Biochemist: A phenylalanine is the lone aromatic residue in this site on dephospho-CoA kinase from Negativicutes, on a helix among charged neighbours.

The target sequence is: MYIVGLTGGIATGKSTVSAMLAELGAYIIDTDKIAHNLVLPGQPAFHAVVAHFGGGIVRSDGNLNREVLGEIIFKNPEERTCLERITHPFIEEQVNEDIKKGEELGYKLVVVDVPLLFEVGWQNRVDEVWVVYVDQKVQISRLIARNQLTYEQAQVRINAQLHVKEKAKQADVVIDNTLDTENTKKQVVSAWQDVCNRAQKLIVEKV

The starting minibinder, 75 residues long, is: RKRVKFPGYSGERAARFMDVLLEWLREEGDPDYEEVYEAYENGDEKRLFGAINRVAKRMPERMRILLYWYFPDLQ

Backbone model:
Amino acid sequence: MYIVGLTGGIATGKSTVSAMLAELGAYIIDTDKIAHNLVLPGQPAFHAVVAHFGGGIVRSDGNLNREVLGEIIFKNPEERTCLERITHPFIEEQVNEDIKKGEELGYKLVVVDVPLLFEVGWQNRVDEVWVVYVDQKVQISRLIARNQLTYEQAQVRINAQLHVKEKAKQADVVIDNTLDTENTKKQVVSAWQDVCNRAQKLIVEKV
Amino acid sequence: RKRVKFPGYSGERAARFMDVLLEWLREEGDPDYEEVYEAYENGDEKRLFGAINRVAKRMPERMRILLYWYFPDLQ
Repeated sequence: MYIVGLTGGIATGKSTVSAMLAELGAYIIDTDKIAHNLVLPGQPAFHAVVAHFGGGIVRSDGNLNREVLGEIIFKNPEERTCLERITHPFIEEQVNEDIKKGEELGYKLVVVDVPLLFEVGWQNRVDEVWVVYVDQKVQISRLIARNQLTYEQAQVRINAQLHVKEKAKQADVVIDNTLDTENTKKQVVSAWQDVCNRAQKLIVEKV
Repeated sequence: RKRVKFPGYSGERAARFMDVLLEWLREEGDPDYEEVYEAYENGDEKRLFGAINRVAKRMPERMRILLYWYFPDLQ
């Protein structure tokens, strides 16, 4: 299986590019959805998290209290490390299972959608990295409009991530989503055609 | 005195975010601790987020974690 890691930054429009890839027939693994589902009540990761942190992190409706858990892991770096040690194996197992399902369905290439790919250190777990990029002025404008933030509030969110310009420097493919959707789609179609060719070539060499 | 608003979130969630942020900055001896405290207490939104932005530039990973846990809609 050839693995493409798809990432971007806040308000860069990664979901738009992901949707375009899906329309082209890409097999996409959404790691945010995986992480969300793994900590739902009754799931193995949920139980493991509660076993470590205690019942005080569970709301009356049975869901995790994100505020309480966030406070604990923020105040205690060791507890943050513990949460990551508990949850990361479940996320990785589910990604590997989804890759295997794709192979059983005949897919030769998978797109793994990882919003914080560089920040979590996943760049070495994929065959190539794709970054959805946007000019910083457009990024700020889109974030302000989307979330009704002030300029300063939007800057805080952007500065709390590795800047998308820096991510793009480390990417194998950059999809520039600064202009309109049609311009972005042309880039996605071209990049998709090229990666399918690279994936076929690499698979033949491994046989 | 009107504290700074966080669009889309309850005042209780915003207050907890600020309590955790201020405790963090105090413990770290961060140079912006007093400005964050004073701007928040005085309702000075531009000054508050200007100071928080300087913290984010110095400690982006910890700021990202704090923002994610209190304001998850911004991913």

What kind of evidence do we have?

Structural biologist: Structures and binding outcomes alike are computer predictions, not measurements. Every substitution is in the binder, and each step is compared with the working design, the best so far.

Biochemist: What does Y70F+L74F do, in helix 4 and the tail after it?

Structural biologist: The starting design has no reliable pose, so the old contacts are unknown. The variant ranks far higher and becomes the working design. Binder F70 packs against target E67, and binder F74 against target R157. The rings may cover the aliphatic stems of those charged side chains, though neither can be credited alone.

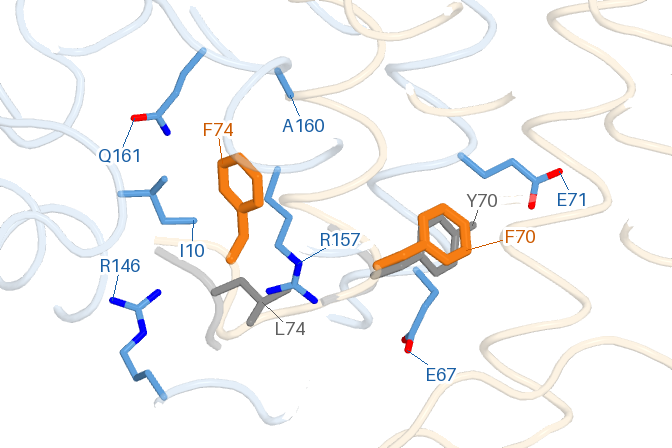
Y70F+L74F near target I10, E67 and R157, with old side chains gray, new ones orange and target residues blue. Each close-up shows one of several predicted models, with close polar atoms joined by dashes; the text counts only contacts that most of the models share.

Biochemist: And W24Y+A56L+W69F?

Structural biologist: W24 in helix 1 touches target F74, A56 in helix 3 touches target N159, and W69 in helix 4 nestles among target R66, L69, G70, I73 and L83. Predicted affinity decreases sharply, and no convincing pose remains. A smaller ring may underfill the space around W69, but the other substitutions could contribute.

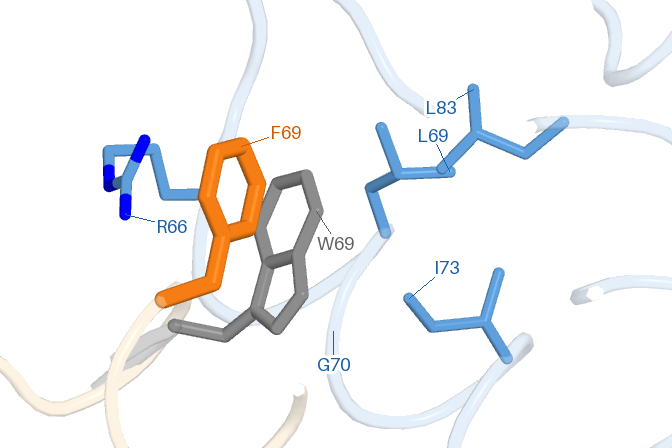
W69F laid onto the earlier pose, with target R66, L69, G70, I73 and L83.

Biochemist: What about R64I+F70R?

Structural biologist: In helix 4, R64 lies against target L116, E119 and A160, and F70 against target E67. This ranks far lower, with no dependable pose. Isoleucine lacks arginine's reach and charge near target E119, which may matter, as may the change at binder position 70.

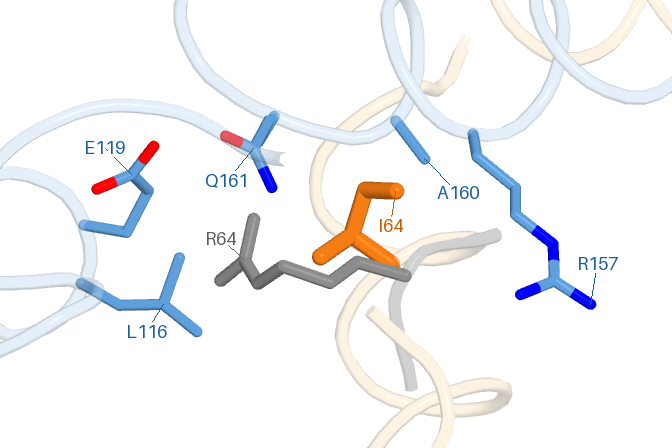
R64I laid onto the earlier pose, near target L116, E119 and A160.

Biochemist: How does P7V+R62I fare?

Structural biologist: Loop residue P7 grazes target Q148 and Q153. R62 in helix 4 rests on target F74 and hydrogen-bonds to its backbone. There is a large decrease in predicted affinity, and the pose becomes uncertain. An isoleucine side chain cannot make that hydrogen bond, so R62I seems the likelier cause.

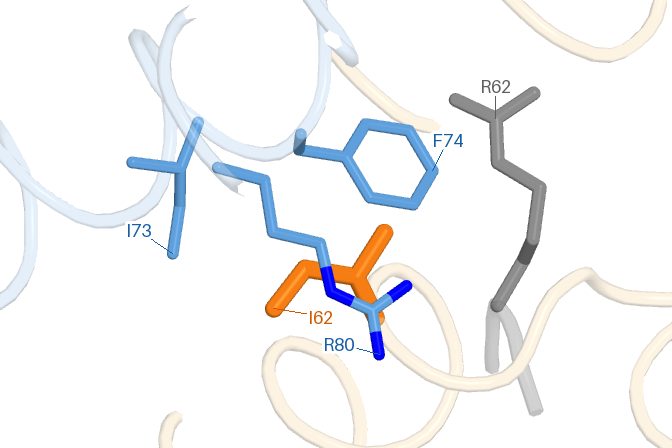
R62I laid onto the earlier pose, with target I73, F74 and R80.

Biochemist: And F49Y+L66G?

Structural biologist: F49 in helix 3 contacts target E152 and Q153, while L66 in helix 4 contacts target F74. The pair ranks far lower and cannot be placed reliably. Glycine removes a hydrophobic side chain and tends to loosen helices, plausibly a greater disturbance than tyrosine's added hydroxyl.

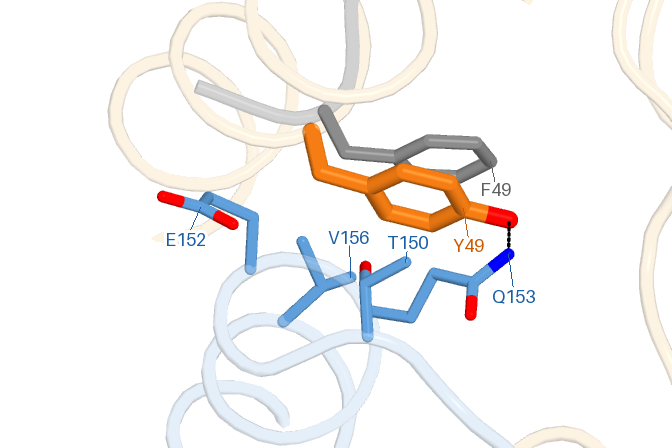
F49Y with target T150, E152, Q153 and V156.

Biochemist: What happens with A56L+F71Y?

Structural biologist: A56 touches target N159, and F71 in the tail only brushes target R157. Predicted affinity decreases. L56 reaches target V156, N159 and A160, while Y71 stays marginal. Binder K57, P60 and M63 lose contacts with that same patch, so leucine may gain its packing at their expense.

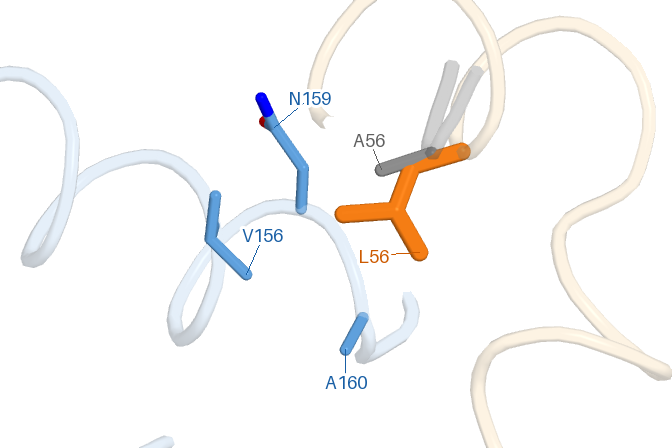
A56L with target V156, N159 and A160.

Biochemist: And S10E+L67Y?

Structural biologist: Loop residue S10 has no lasting target contact, and L67 in helix 4 leans on target R157. This ranks higher, and both substitutions are carried forward. E10 also has no steady partner, but Y67 spans target V156 and R157. Binder F49, F74 and Q75 gain contacts with target V156, I10 and L116, respectively. The broader ring probably helps, although it is not tested alone.

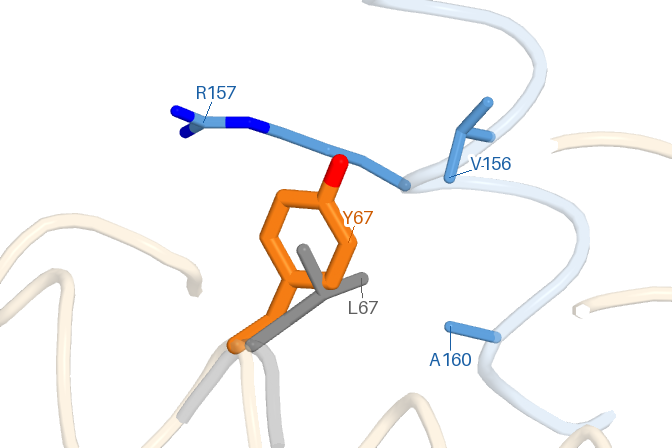
L67Y with target V156, R157 and A160.

Biochemist: What about I65E+L66Q+F71L?

Structural biologist: I65 in helix 4 packs against target I73, F74 and R80. L66 also meets target F74, and F71 skims target R157. Predicted affinity decreases greatly, leaving no trustworthy pose. Polar side chains are probably costly to bury against the target's hydrophobic I73 and F74.

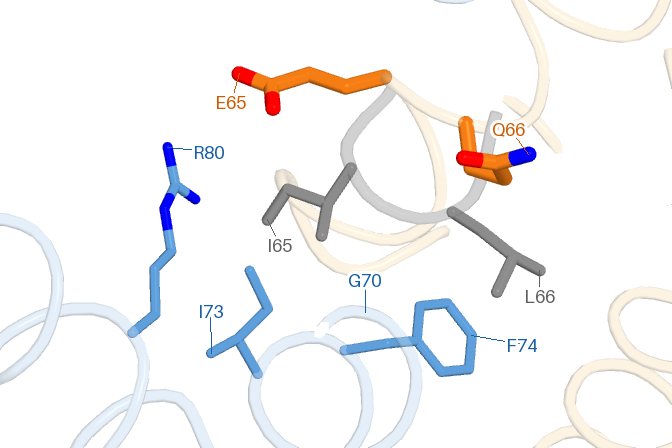
I65E+L66Q laid onto the earlier pose, with target G70, I73, F74 and R80.

Biochemist: And P7T+M63V+Y68W?

Structural biologist: P7 now has no steady contact. In helix 4, M63 grazes target A160 and Y68 makes a backbone hydrogen bond with target R66. The variant ranks far lower. T7 and V63 make only glancing contacts, while W68 packs against target R66 without that bond. Binder R13, V20 and E45 lose contacts too, so the bulkier ring may disturb the wider fit.

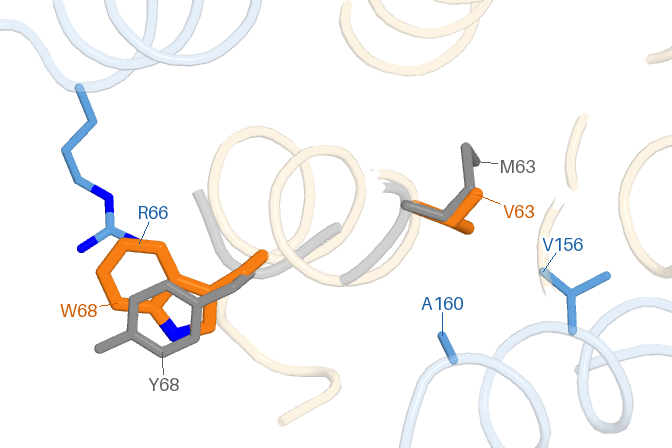
M63V+Y68W with target R66, V156 and A160.

Biochemist: How about R13E+A56I?

Structural biologist: R13 in helix 1 forms a salt bridge with target E67, and A56 touches target N159. Predicted affinity decreases steeply, with no clear pose. Reversing the charge could repel target E67, and the branched isoleucine may add crowding.

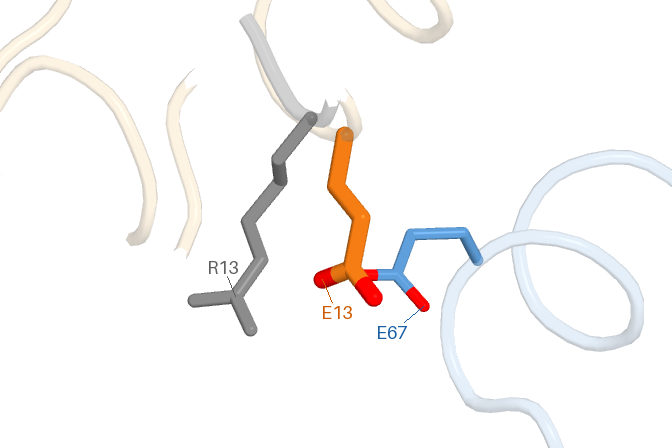
R13E laid onto the earlier pose, with target E67.

Biochemist: And W24V+F70D+Q75S?

Structural biologist: W24 covers target F74 and K75, and F70 touches target E67. The terminal Q75 packs against target P115 and L116, with a hydrogen bond to Q161 and a backbone one to R146. This ranks lower, and the pose shifts. V24 keeps both partners, D70 has no steady contact, and S75 touches target P115 and hydrogen-bonds to target D32. An aspartate near target E67 may be unfavorable, but the shift blurs the cause.

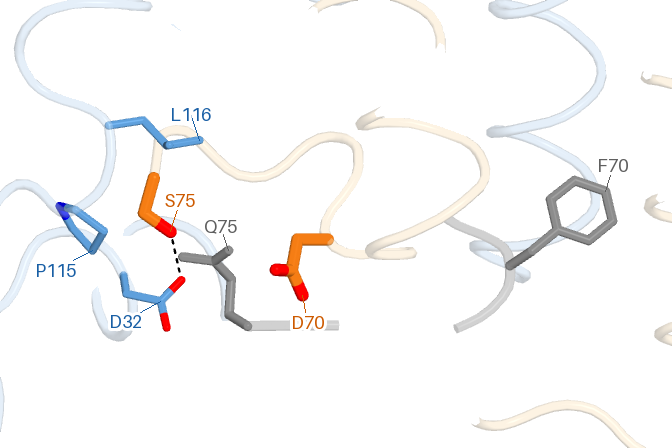
F70D+Q75S with the old binder laid onto the new pose, beside target D32, P115 and L116.

Biochemist: What does I65D+Y67L do?

Structural biologist: I65 sits against target I73, F74 and R80, and Y67 against target V156 and R157. It ranks far lower, without a credible pose. Earlier designs hold a pose with L67, so suspicion falls on placing an acid at binder position 65 again.

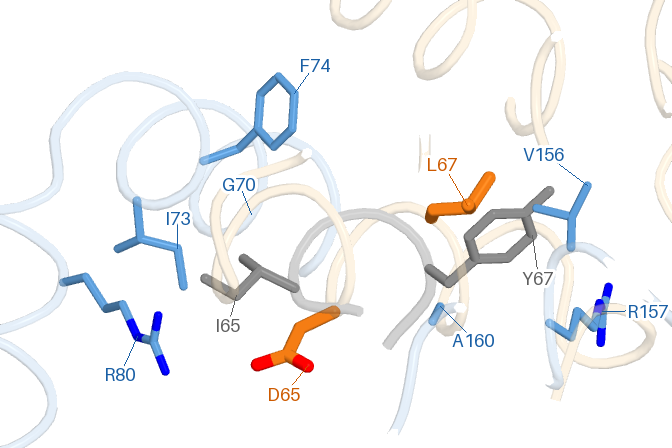
I65D+Y67L laid onto the earlier pose, near target I73, F74, R80, V156 and R157.

Biochemist: And E23D+L66F?

Structural biologist: E23 in helix 1 forms a salt bridge with target K75, close to the like-charged target E71. L66 touches target F74. Predicted affinity decreases by a wide margin. D23 keeps the bridge and F66 meets target G70 and F74, but binder A56, P60 and I65 lose contacts. The ring may prop the surfaces apart, though the contacts hardly explain so large a drop.

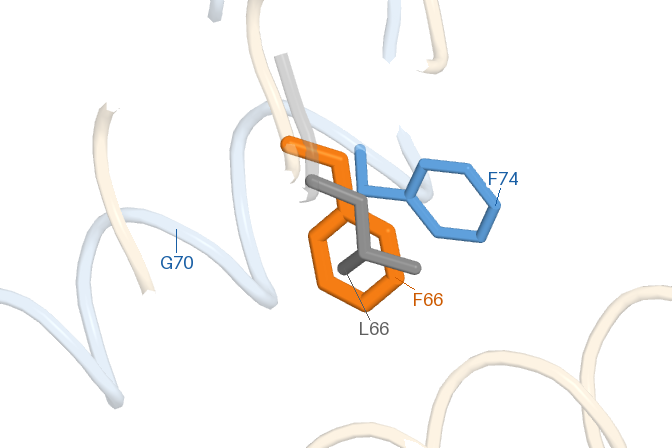
L66F with target G70 and F74.

Biochemist: What about L21F+Y67W+Q75N?

Structural biologist: L21 in helix 1 scarcely reaches target F74. Y67 covers target V156 and R157, and Q75 engages target P115, L116, R146 and Q161. The result ranks far lower, and its placement is uncertain. Two larger side chains might crowd the interface, or the shorter amide might miss its partners.

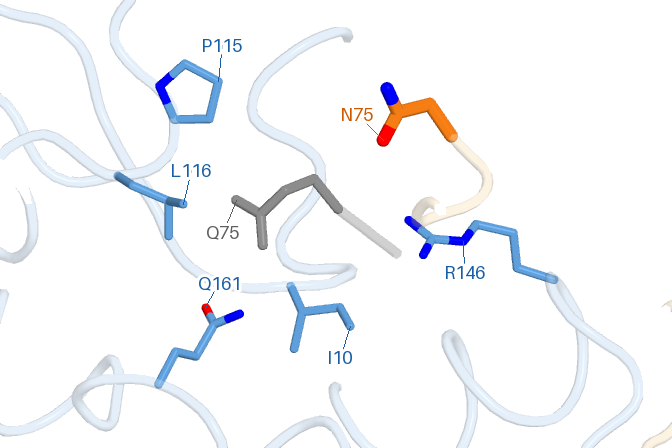
Q75N laid onto the earlier pose, near target P115, L116, R146 and Q161.

Biochemist: And W69L+F74D?

Structural biologist: W69 sits among target R66, L69, G70, I73 and L83, while binder F74 touches target I10 and R157. Predicted affinity decreases sharply. Binder L69 reaches only target G70 and E71, and binder R13 loses its salt bridge. D74 gains a salt bridge with target R157 and hydrogen bonds with target R146 and N147, which apparently cannot make up for the lost aromatic packing.

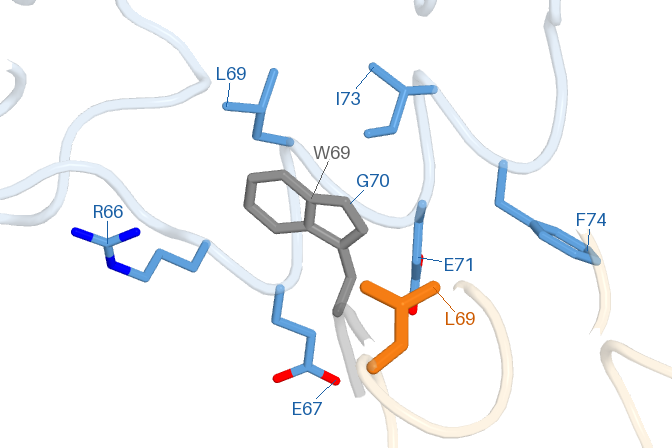
W69L near target R66, L69, G70, E71 and I73.

Biochemist: How does R13N+D73H fare?

Structural biologist: R13 pairs with target E67. D73 in the tail has a salt bridge with target R157, a hydrogen bond to target N147 and a backbone one to target R146. The variant ranks lower. N13 still touches target E67 without the bridge, and H73 merely grazes target R146. Losing these polar pairings is the likely cost.

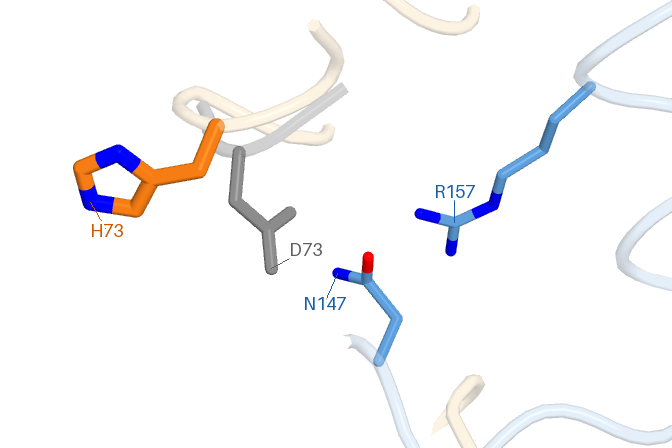
D73H with target N147 and R157.

Biochemist: And D32L+A56V+P60R?

Structural biologist: Binder D32 in helix 2 has no steady contact, A56 touches target N159, and P60 in helix 4 touches target A160. Predicted affinity increases, and all three are kept. L32 still has no steady partner, V56 meets target N159 and A160, and R60 stretches along target N159, A160, Q161 and L162. Fuller coverage of this helix end and loop probably helps, though no substitution is isolated.

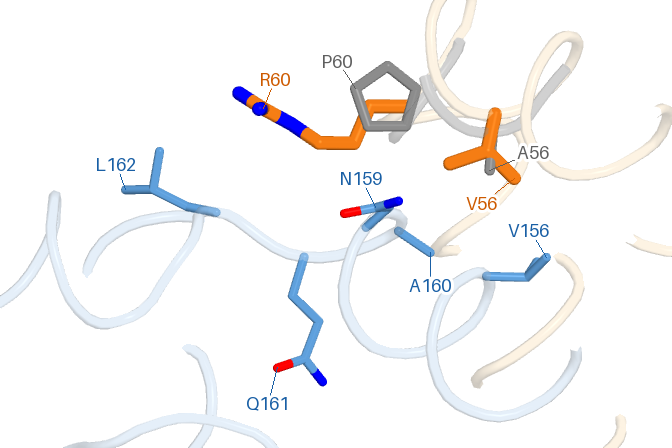
A56V+P60R with target V156, N159, A160, Q161 and L162.

Biochemist: Which design is best overall?

Structural biologist: That one, which carries S10E+D32L+A56V+P60R+L67Y+Y70F+L74F. It ranks far higher than the start and has a confidently predicted interface.

Its sequence is: RKRVKFPGYEGERAARFMDVLLEWLREEGDPLYEEVYEAYENGDEKRLFGAINRVVKRMRERMRILYYWFFPDFQ

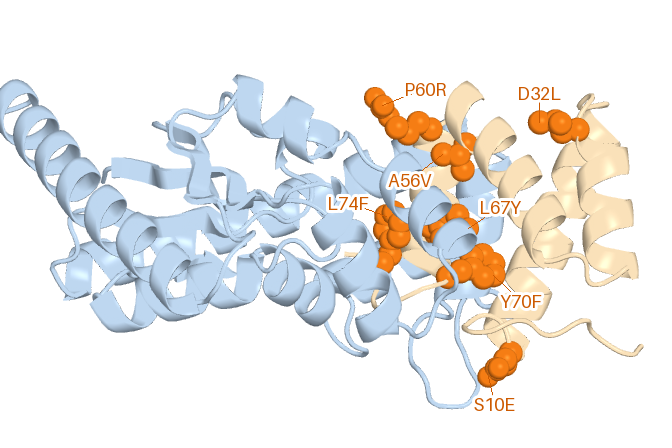
The whole final complex, with the target pale blue, the binder pale orange and side chains that differ from the start as orange spheres.

Biochemist: So what does this target want from a binder?

Structural biologist: Substitutions come in groups, so preferences at single positions are inferences. The predictions favor a hydrophobic face on binder helix 4: I65 and L66 at the target's I73 and F74 patch, W69 reaching target L69 and L83, and F70 on target E67. They also favor aromatic Y67 and F74 on the binder around target R157, and compact V56 with long R60 near target N159 and A160.

Around that packing, they favor binder arginines at 13, 62 and 64, facing target E67, the F74 backbone and E119, respectively, and hydrogen bonds from binder D73 and Q75. They disfavor binders with acids at 13, 65, 70 or 74, smaller residues at 69, tryptophan at 67 or 68, leucine or isoleucine at 56, or glycine, glutamine or phenylalanine at 66. Extra contacts at one residue do not ensure higher predicted affinity when others lose theirs.